Student: Which surface of the target, a DUF1493 family protein from Bradyrhizobium, does this 87-residue minibinder cover?

The target: MADIDDAELLESLLSFVQTETLTRRQIILATDIARDLGVDGDDAHEFICRFADQFKVDMSEFDFDMYFGGEGFDLVGLIKSLVVGRSTKAPMTVELLFRAAKQGRWPRHSVA

The starting binder: PNIDQDAVYEAIDRFEDYVEANYGDLSDETVEAAAAQFTDDFMAEVLAEYGVSPEELEDPNSPAYQLRRRLYFAMRRRARRILRRFA

Predicted starting complex, target first:
């Protein structure tokens, strides 16, 4: 019963992501909302609001700027990526969204 | 409205073709206007075909408004990816 509920939730989430982004690509747990699907800025704000509303997720712990926006993804950020090889924003994967939906609230981000 | 999902993807494909043919005349600033224009052209077809009122496009709770927003962002995302390839 719990495994079926998780599978139904995951299917709903995958469908949500595909509908919201109008992508033909296969969406998997590792899919990064910003890097793979290009969701950023005001686009990302609307994506997150619709996610929280549809999946009834408490977003009290959510920090938008950790994942999206800022000038770090502009030309300067691209040059740094070529030298350092990494983005300054935390990844937002489908797996992270799935965990938030299962818990009913956004997980606290731990900086290691 | 029961809008054919294939028609939405075809509209995005037409916009991508436009961007690839015109990338030398487009920038990050002007691509938003082009995406808005192609989105509004498709939404005019939706309004005509399905009898959707122009007032529904202004109602944030309507499916037509939501489709317009999703389509606009999808087109803008695709254009920016294309422009970065040619930059």
């Amino acid at each position: 019963m719990a495994d079926i509920d998780d599978a139904e939730l995951l299917e709903s989430l995958l469908s949500f992501v595909q509908t919201e982004t109008l992508t033909r690509r296969q969406i998997i747990l590792a899919t990064d909302i910003a890097r793979d699907l290009g969701v950023d800025g005001d686009d990302a704000h609307e994506f997150i609001c619709r996610f929280a509303d549809q999946f009834k997720v408490d977003m009290s712990e959510f920090d938008f700027d950790m994942y999206f926006g800022g000038e770090g993804f502009d030309l300067v950020g691209l040059i740094k990526s070529l030298v350092v090889g990494r983005s300054t924003k935390a990844p937002m994967t489908v797996e992270l969204l799935f965990r938030a939906a299962k818990q009913g609230r956004w997980p606290r981000h731990s900086v290691a | 409205p029961n809008i054919d999902q294939d028609a939405v993807y075809e509209a995005i494909d037409r916009f991508e073709d436009y961007v690839e043919a015109n990338y030398g005349d487009l920038s990050d600033e002007t691509v938003e206007a082009a995406a808005a224009q192609f989105t509004d052209d498709f939404m005019a077809e939706v309004l005509a075909e399905y009898g959707v009122s122009p007032e529904e496009l202004e109602d944030p709770n309507s499916p037509a408004y939501q489709l317009r927003r999703r389509l606009y962002f999808a087109m803008r995302r695709r254009a920016r990816r294309i422009l970065r390839r040619f930059a």

Tutor: It covers a loop bearing target Leu22 and Arg24, and the neighbouring acidic surface of Glu20, Asp42, Asp43 and Glu46. The binder's first helix meets the loop, while its arginine-rich fourth helix spans both. All structures and outcomes here are computed, with no experimental check. Each round is compared with the baseline, the best design so far.

Student: Is the D13M, R84L version predicted to bind better than the starting baseline?

Tutor: No, far worse. Binder Asp13 forms a salt bridge with target Arg24, which methionine cannot do, while binder Arg84 only grazes target Phe73. Losing the bridge may matter, but the swaps come together and the variant has no reliable pose.

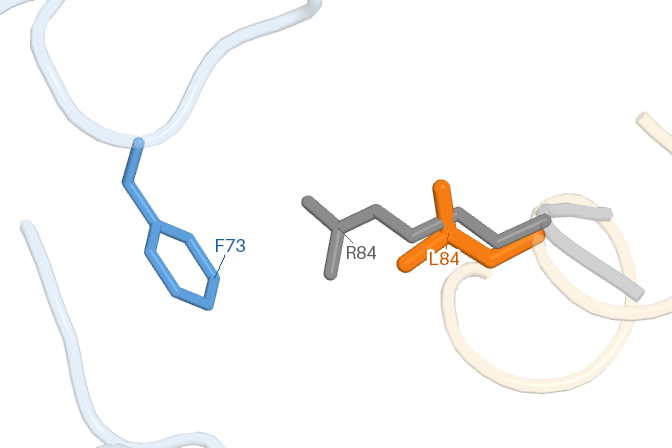
R84L overlaid on the baseline pose by target Phe73, with old side chains gray, new ones orange and target residues blue. In every panel, a dashed line is a polar contact in that particular model; the text counts only contacts that most of the models share.

Student: Do F73Y and R76K make a better binder?

Tutor: Yes, in the prediction, and both enter the baseline. Binder Phe73 lies against target Asp42, Asp43 and Glu46; tyrosine keeps only Asp43, though its hydroxyl may suit these polar surroundings. Binder Lys76 gives up the arginine's salt bridge to target Asp42. Elsewhere, binder Arg69 gains one with target Glu20, and binder Arg84 reaches target Leu78.

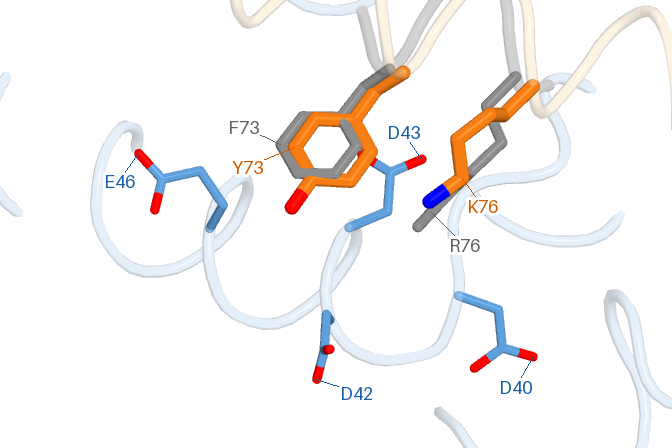
F73Y and R76K with target Asp40, Asp42, Asp43 and Glu46.

Student: Is Y9T predicted to strengthen or weaken binding?

Tutor: To weaken it greatly. In the first helix, binder Tyr9 rests on target Leu22, Thr23 and Arg24 and hydrogen-bonds to Thr23's backbone. Threonine is probably too short to cover that loop, and no dependable pose emerges.

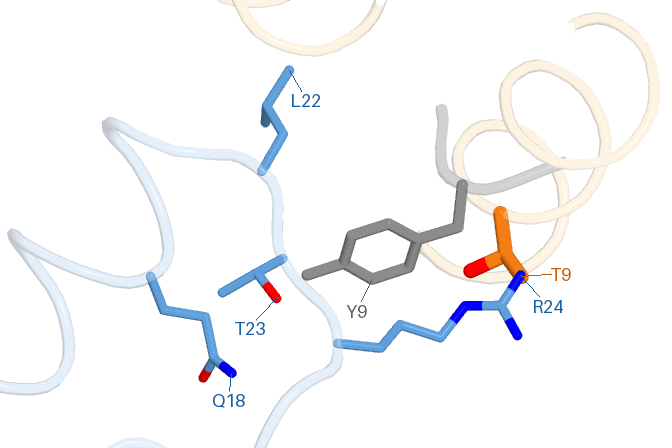
Y9T overlaid on the baseline pose by target Leu22, Thr23 and Arg24.

Student: Is the L71F, R77F version expected to beat the baseline?

Tutor: No, it is far poorer. The pose changes, with binder residue 71 leaving target Leu22 for Leu75. Binder Phe77 still touches target Thr21, Gly38, Val39 and Asp43, but lacks the arginine's salt bridge to Asp43 and hydrogen bond to Thr21's backbone. The two rings may be too bulky for the original fit.

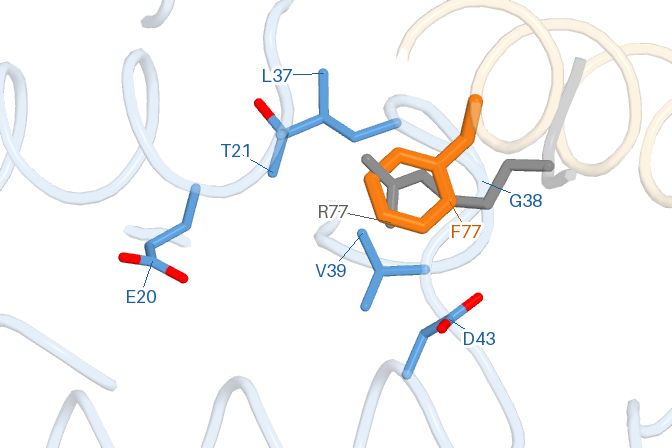
R77F with target Thr21, Gly38, Val39 and Asp43.

Student: Do I3V and F86H improve the binder?

Tutor: No, predicted binding is much worse. Binder Ile3 and Phe86 sit near opposite ends of the chain, neither in steady contact with the target. The variant has no convincing pose, and the contacts do not explain why.

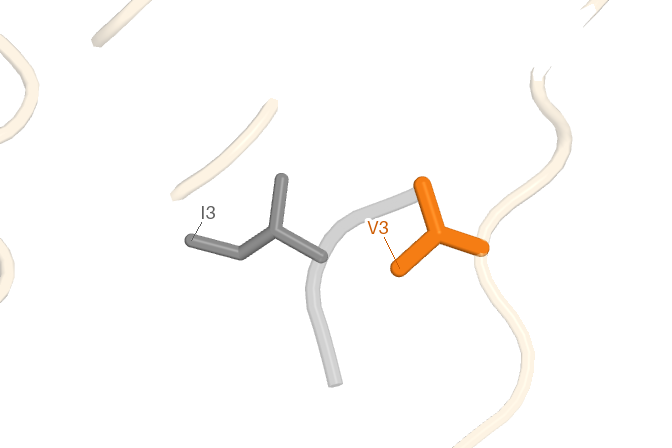
I3V overlaid on the baseline pose, with no target residue nearby.

Student: Does Y73K strengthen or weaken predicted binding?

Tutor: It weakens it. Binder Lys73 stays against target Asp43 and adds a salt bridge to Glu46. However, binder Val8 leaves target Leu22, Tyr9 loses its hydrogen bond to target Thr23, and Arg69 its bridge to target Glu20. Despite some new contacts elsewhere, a complementary charge apparently cannot replace tyrosine.

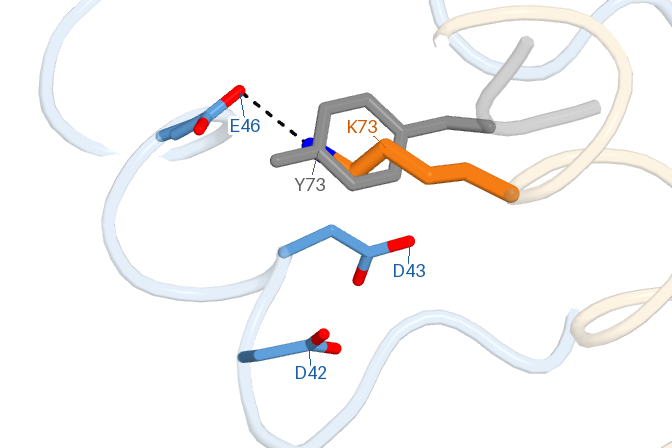
Y73K with target Asp42, Asp43 and Glu46.

Student: Is the L71P version a better binder in the prediction?

Tutor: No, a far poorer one, without a settled pose. Binder Leu71 makes hydrophobic contact with target Leu22. Proline has less reach and no backbone NH, so it probably both loses that contact and disrupts the fourth helix.

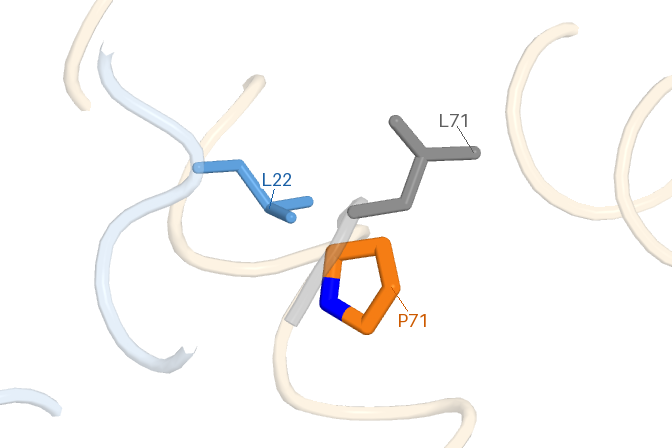
L71P overlaid on the baseline pose by target Leu22.

Student: Does Y73F make it a better binder?

Tutor: No, a much worse one, as computed. Binder Phe73 again touches target Asp42, Asp43 and Glu46, but binder Val8 loses target Leu22 and Arg69 loses target Glu20. Only a hydroxyl is removed, suggesting that this acidic patch prefers a ring with a polar tip, and that tyrosine contributes to the earlier gain.

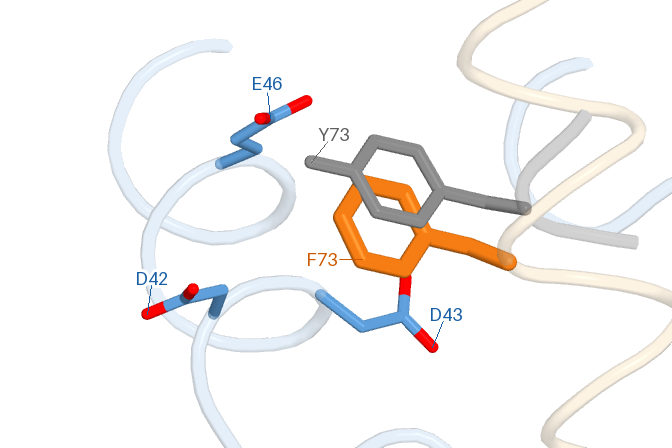
Y73F with target Asp42, Asp43 and Glu46.

Student: Are V8F and A74M predicted to strengthen or weaken binding?

Tutor: To weaken it sharply. Binder Val8 and Ala74 meet target Leu22 from different helices. Enlarging both may overfill the space around it, though with no trustworthy pose this remains an inference.

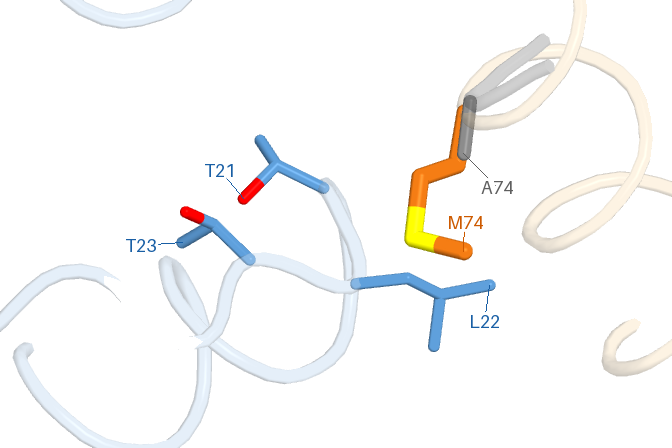
A74M overlaid on the baseline pose by target Thr21, Leu22 and Thr23.

Student: Is the R70D, L71F version modelled as better than the baseline?

Tutor: No, far poorer, with no clear docking position. Binder Arg70 lies along target Thr19, Glu20 and Leu22 and pairs with Glu20's charge, which aspartate would repel. Binder Phe71 also adds bulk beside target Leu22. Either could be responsible.

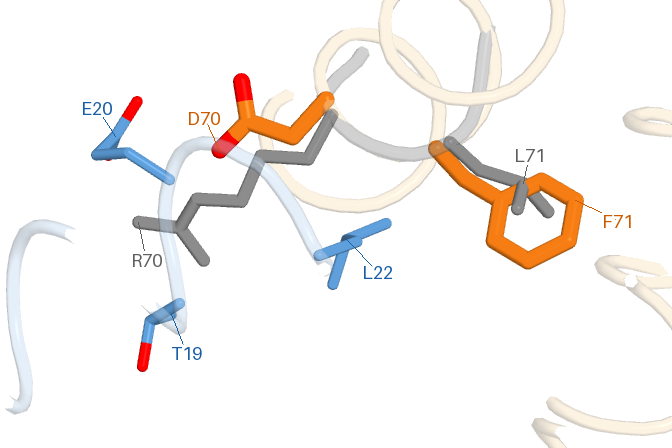
R70D and L71F overlaid on the baseline pose by target Thr19, Glu20 and Leu22.

Student: Do Q66R and R80T help?

Tutor: No, predicted binding falls a long way. Binder Gln66 only brushes target Arg50, and arginine there brings two positive charges together. Binder Thr80 keeps the old contact with target Phe73, but binder Arg69 loses its bridge to target Glu20. Repulsion is plausible, though not isolated.

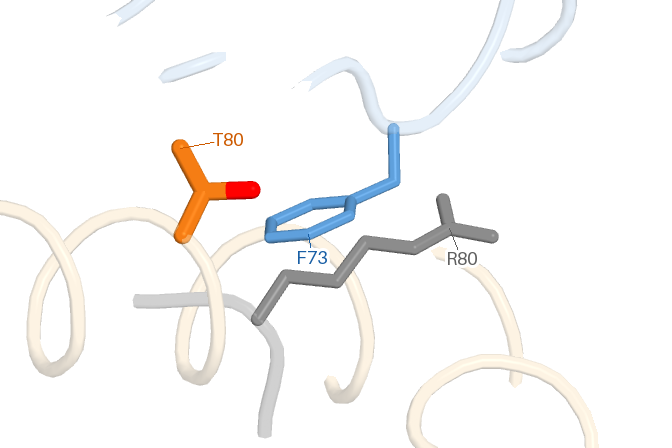
R80T with target Phe73.

Student: Which way do R69P and R80H move predicted binding?

Tutor: Steeply down, leaving no reliable pose. Binder Arg69 bridges to target Glu20 and Glu46; proline removes that charge and may bend the helix. Binder Arg80's contact with target Phe73 could also suffer with the shorter histidine.

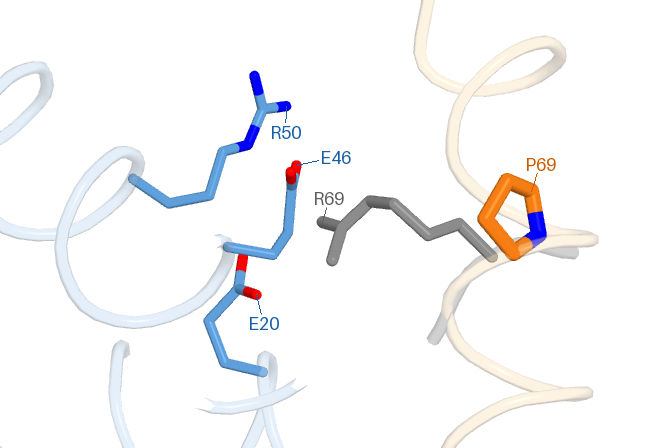
R69P overlaid on the baseline pose by target Glu20, Glu46 and Arg50.

Student: Is the Q5M, R80Y, R84S version expected to bind better?

Tutor: No, far worse, and its placement is uncertain. Binder Gln5 scarcely reaches target Leu22, while binder Arg80 and Arg84 lean on target Phe73 and Leu78. Removing two long, positive side chains may be costly against this acidic target, but the three swaps cannot be separated.

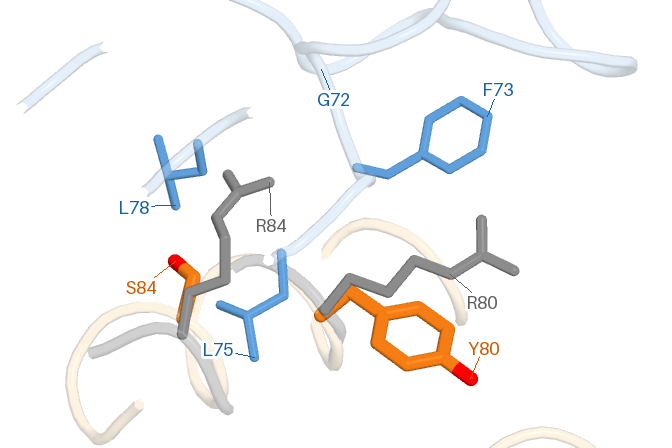
R80Y and R84S overlaid on the baseline pose by target Phe73 and Leu78.

Student: Does T30R make a better binder?

Tutor: Yes, by the prediction, so it joins the baseline. Binder position 30, in the second helix, has no steady target contact before or after. Binder Lys76 now touches target Phe73, although binder Arg78 approaches the like-charged target Arg24. The benefit seems indirect, and the contacts do not really explain it.

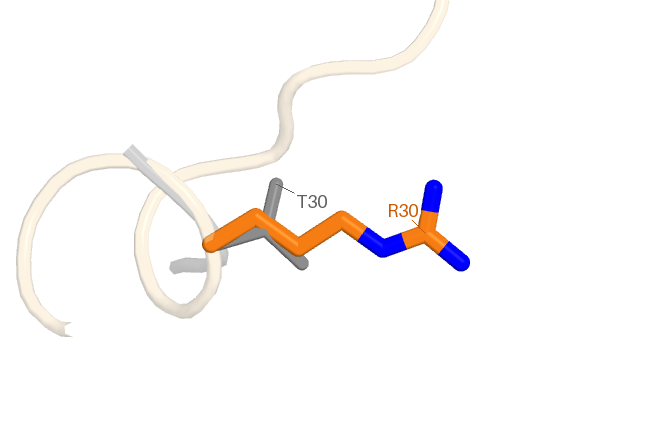
T30R with the old binder overlaid on the new pose and no target residue nearby.

Student: Are A74Y, K76M and R80N predicted to strengthen or weaken binding?

Tutor: To weaken it greatly, with no credible pose. Tyrosine may crowd target Leu22, where binder Ala74 fits. Methionine removes the charge of binder Lys76, beside target Phe73. Asparagine may be too short to replace binder Arg80, which now hydrogen-bonds to target Gly72's backbone and touches Leu78.

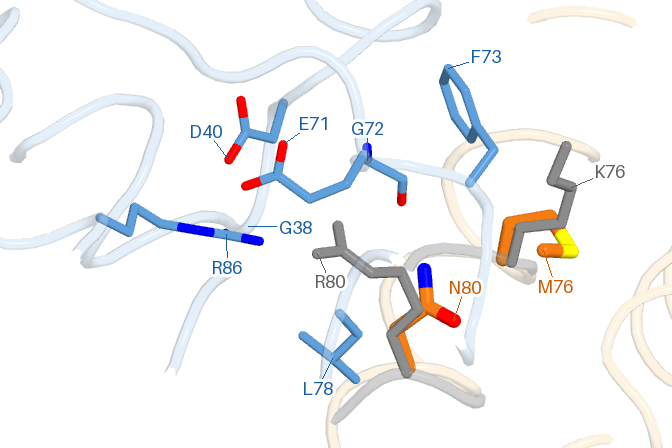
R80N and K76M overlaid on the baseline pose by target Gly72, Phe73 and Leu78.

Student: Is the P63E, R77L, F86H version predicted to be the better binder?

Tutor: Yes, and all three are kept. Binder Leu77 sits against target Thr21, Gly38, Val39 and Asp43, without the arginine's salt bridge or hydrogen bond. Binder Tyr73 now hydrogen-bonds to target Asp43's backbone, Lys76 bridges to its side chain, and Arg78 bonds to target Thr21's backbone. Binder Val8 and Tyr9 leave target Leu22. Neighbours seem to take over the polar work, but binder Glu63 and His86 may contribute too, despite lacking steady contacts.

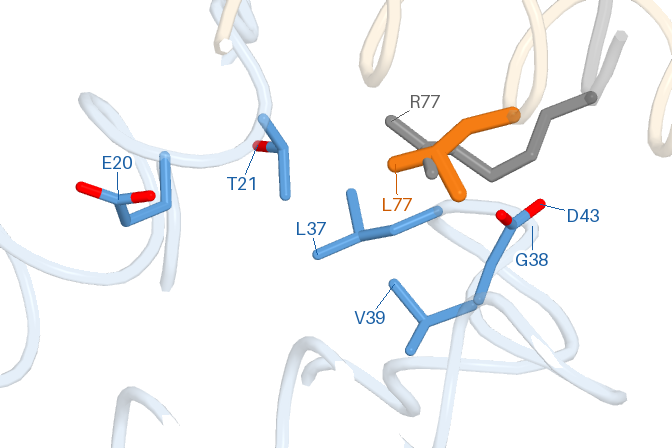
R77L with target Thr21, Gly38, Val39 and Asp43.

Student: Do D13F and K76W improve on that?

Tutor: No, computed binding is far worse, with no stable placement. The swaps remove two salt bridges, binder Asp13 to target Arg24 and binder Lys76 to target Asp43. Large, uncharged rings probably suit those partners poorly.

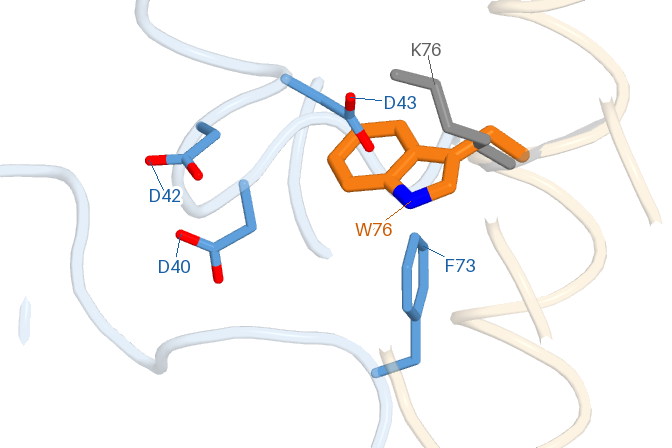
K76W overlaid on the baseline pose by target Asp42, Asp43 and Phe73.

Student: Do P1S and E32K strengthen or weaken predicted binding?

Tutor: They strengthen it, and both are kept. Binder residue 1 has no steady contact either way. Binder Glu32 only skims target Phe73; lysine also comes lightly against target Asp42 and Glu71, where positive charge may be more welcome. Binder Tyr23 gains target Leu75, while binder Asp28 and Arg80 engage target Glu71. Neither swap is tested alone.

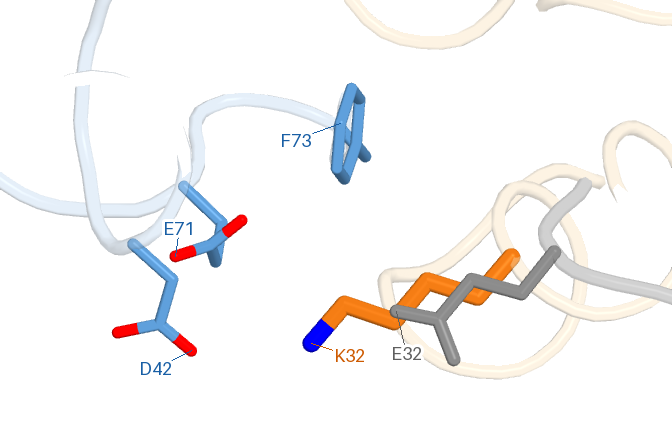
E32K with target Asp42, Glu71 and Phe73.

Student: Which design is best overall?

Tutor: That last one, carrying P1S, T30R, E32K, P63E, F73Y, R76K, R77L and F86H. It is predicted to bind far better than the start, with a confidently modelled interface.

Its sequence: SNIDQDAVYEAIDRFEDYVEANYGDLSDERVKAAAAQFTDDFMAEVLAEYGVSPEELEDPNSEAYQLRRRLYYAMKLRARRILRRHA

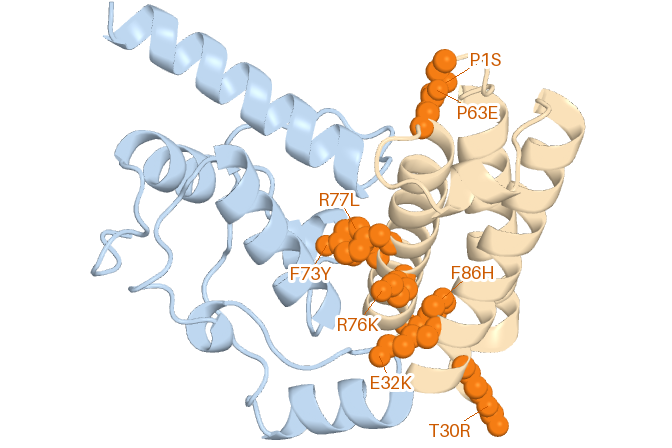
The final complex, target pale blue and binder pale orange, with changed side chains as orange spheres.

Student: So what does this target want from a binder?

Tutor: The predictions favor enclosing target Leu22 with binder Ile12, Leu71 and a small Ala74, while binder Tyr9 and Asp13 hold target Arg24. Along the acidic surface, they favor long, positive binder side chains: Arg69 and Arg70 for target Glu20, Lys76 and Arg80 for Asp43, and Arg84 for Asp40. Binder position 73 prefers tyrosine to phenylalanine or lysine, and leucine serves at 77, against target Val39. Binder Val31, Ala79 and Leu83 offer a hydrophobic surface to target Phe73.

They disfavor shortening binder Tyr9 and putting proline within the fourth helix. Extra bulk around target Leu22, more positive charge near target Arg50, and replacing binder Asp13 or Arg80 also look unfavorable, though that evidence comes only from combined swaps.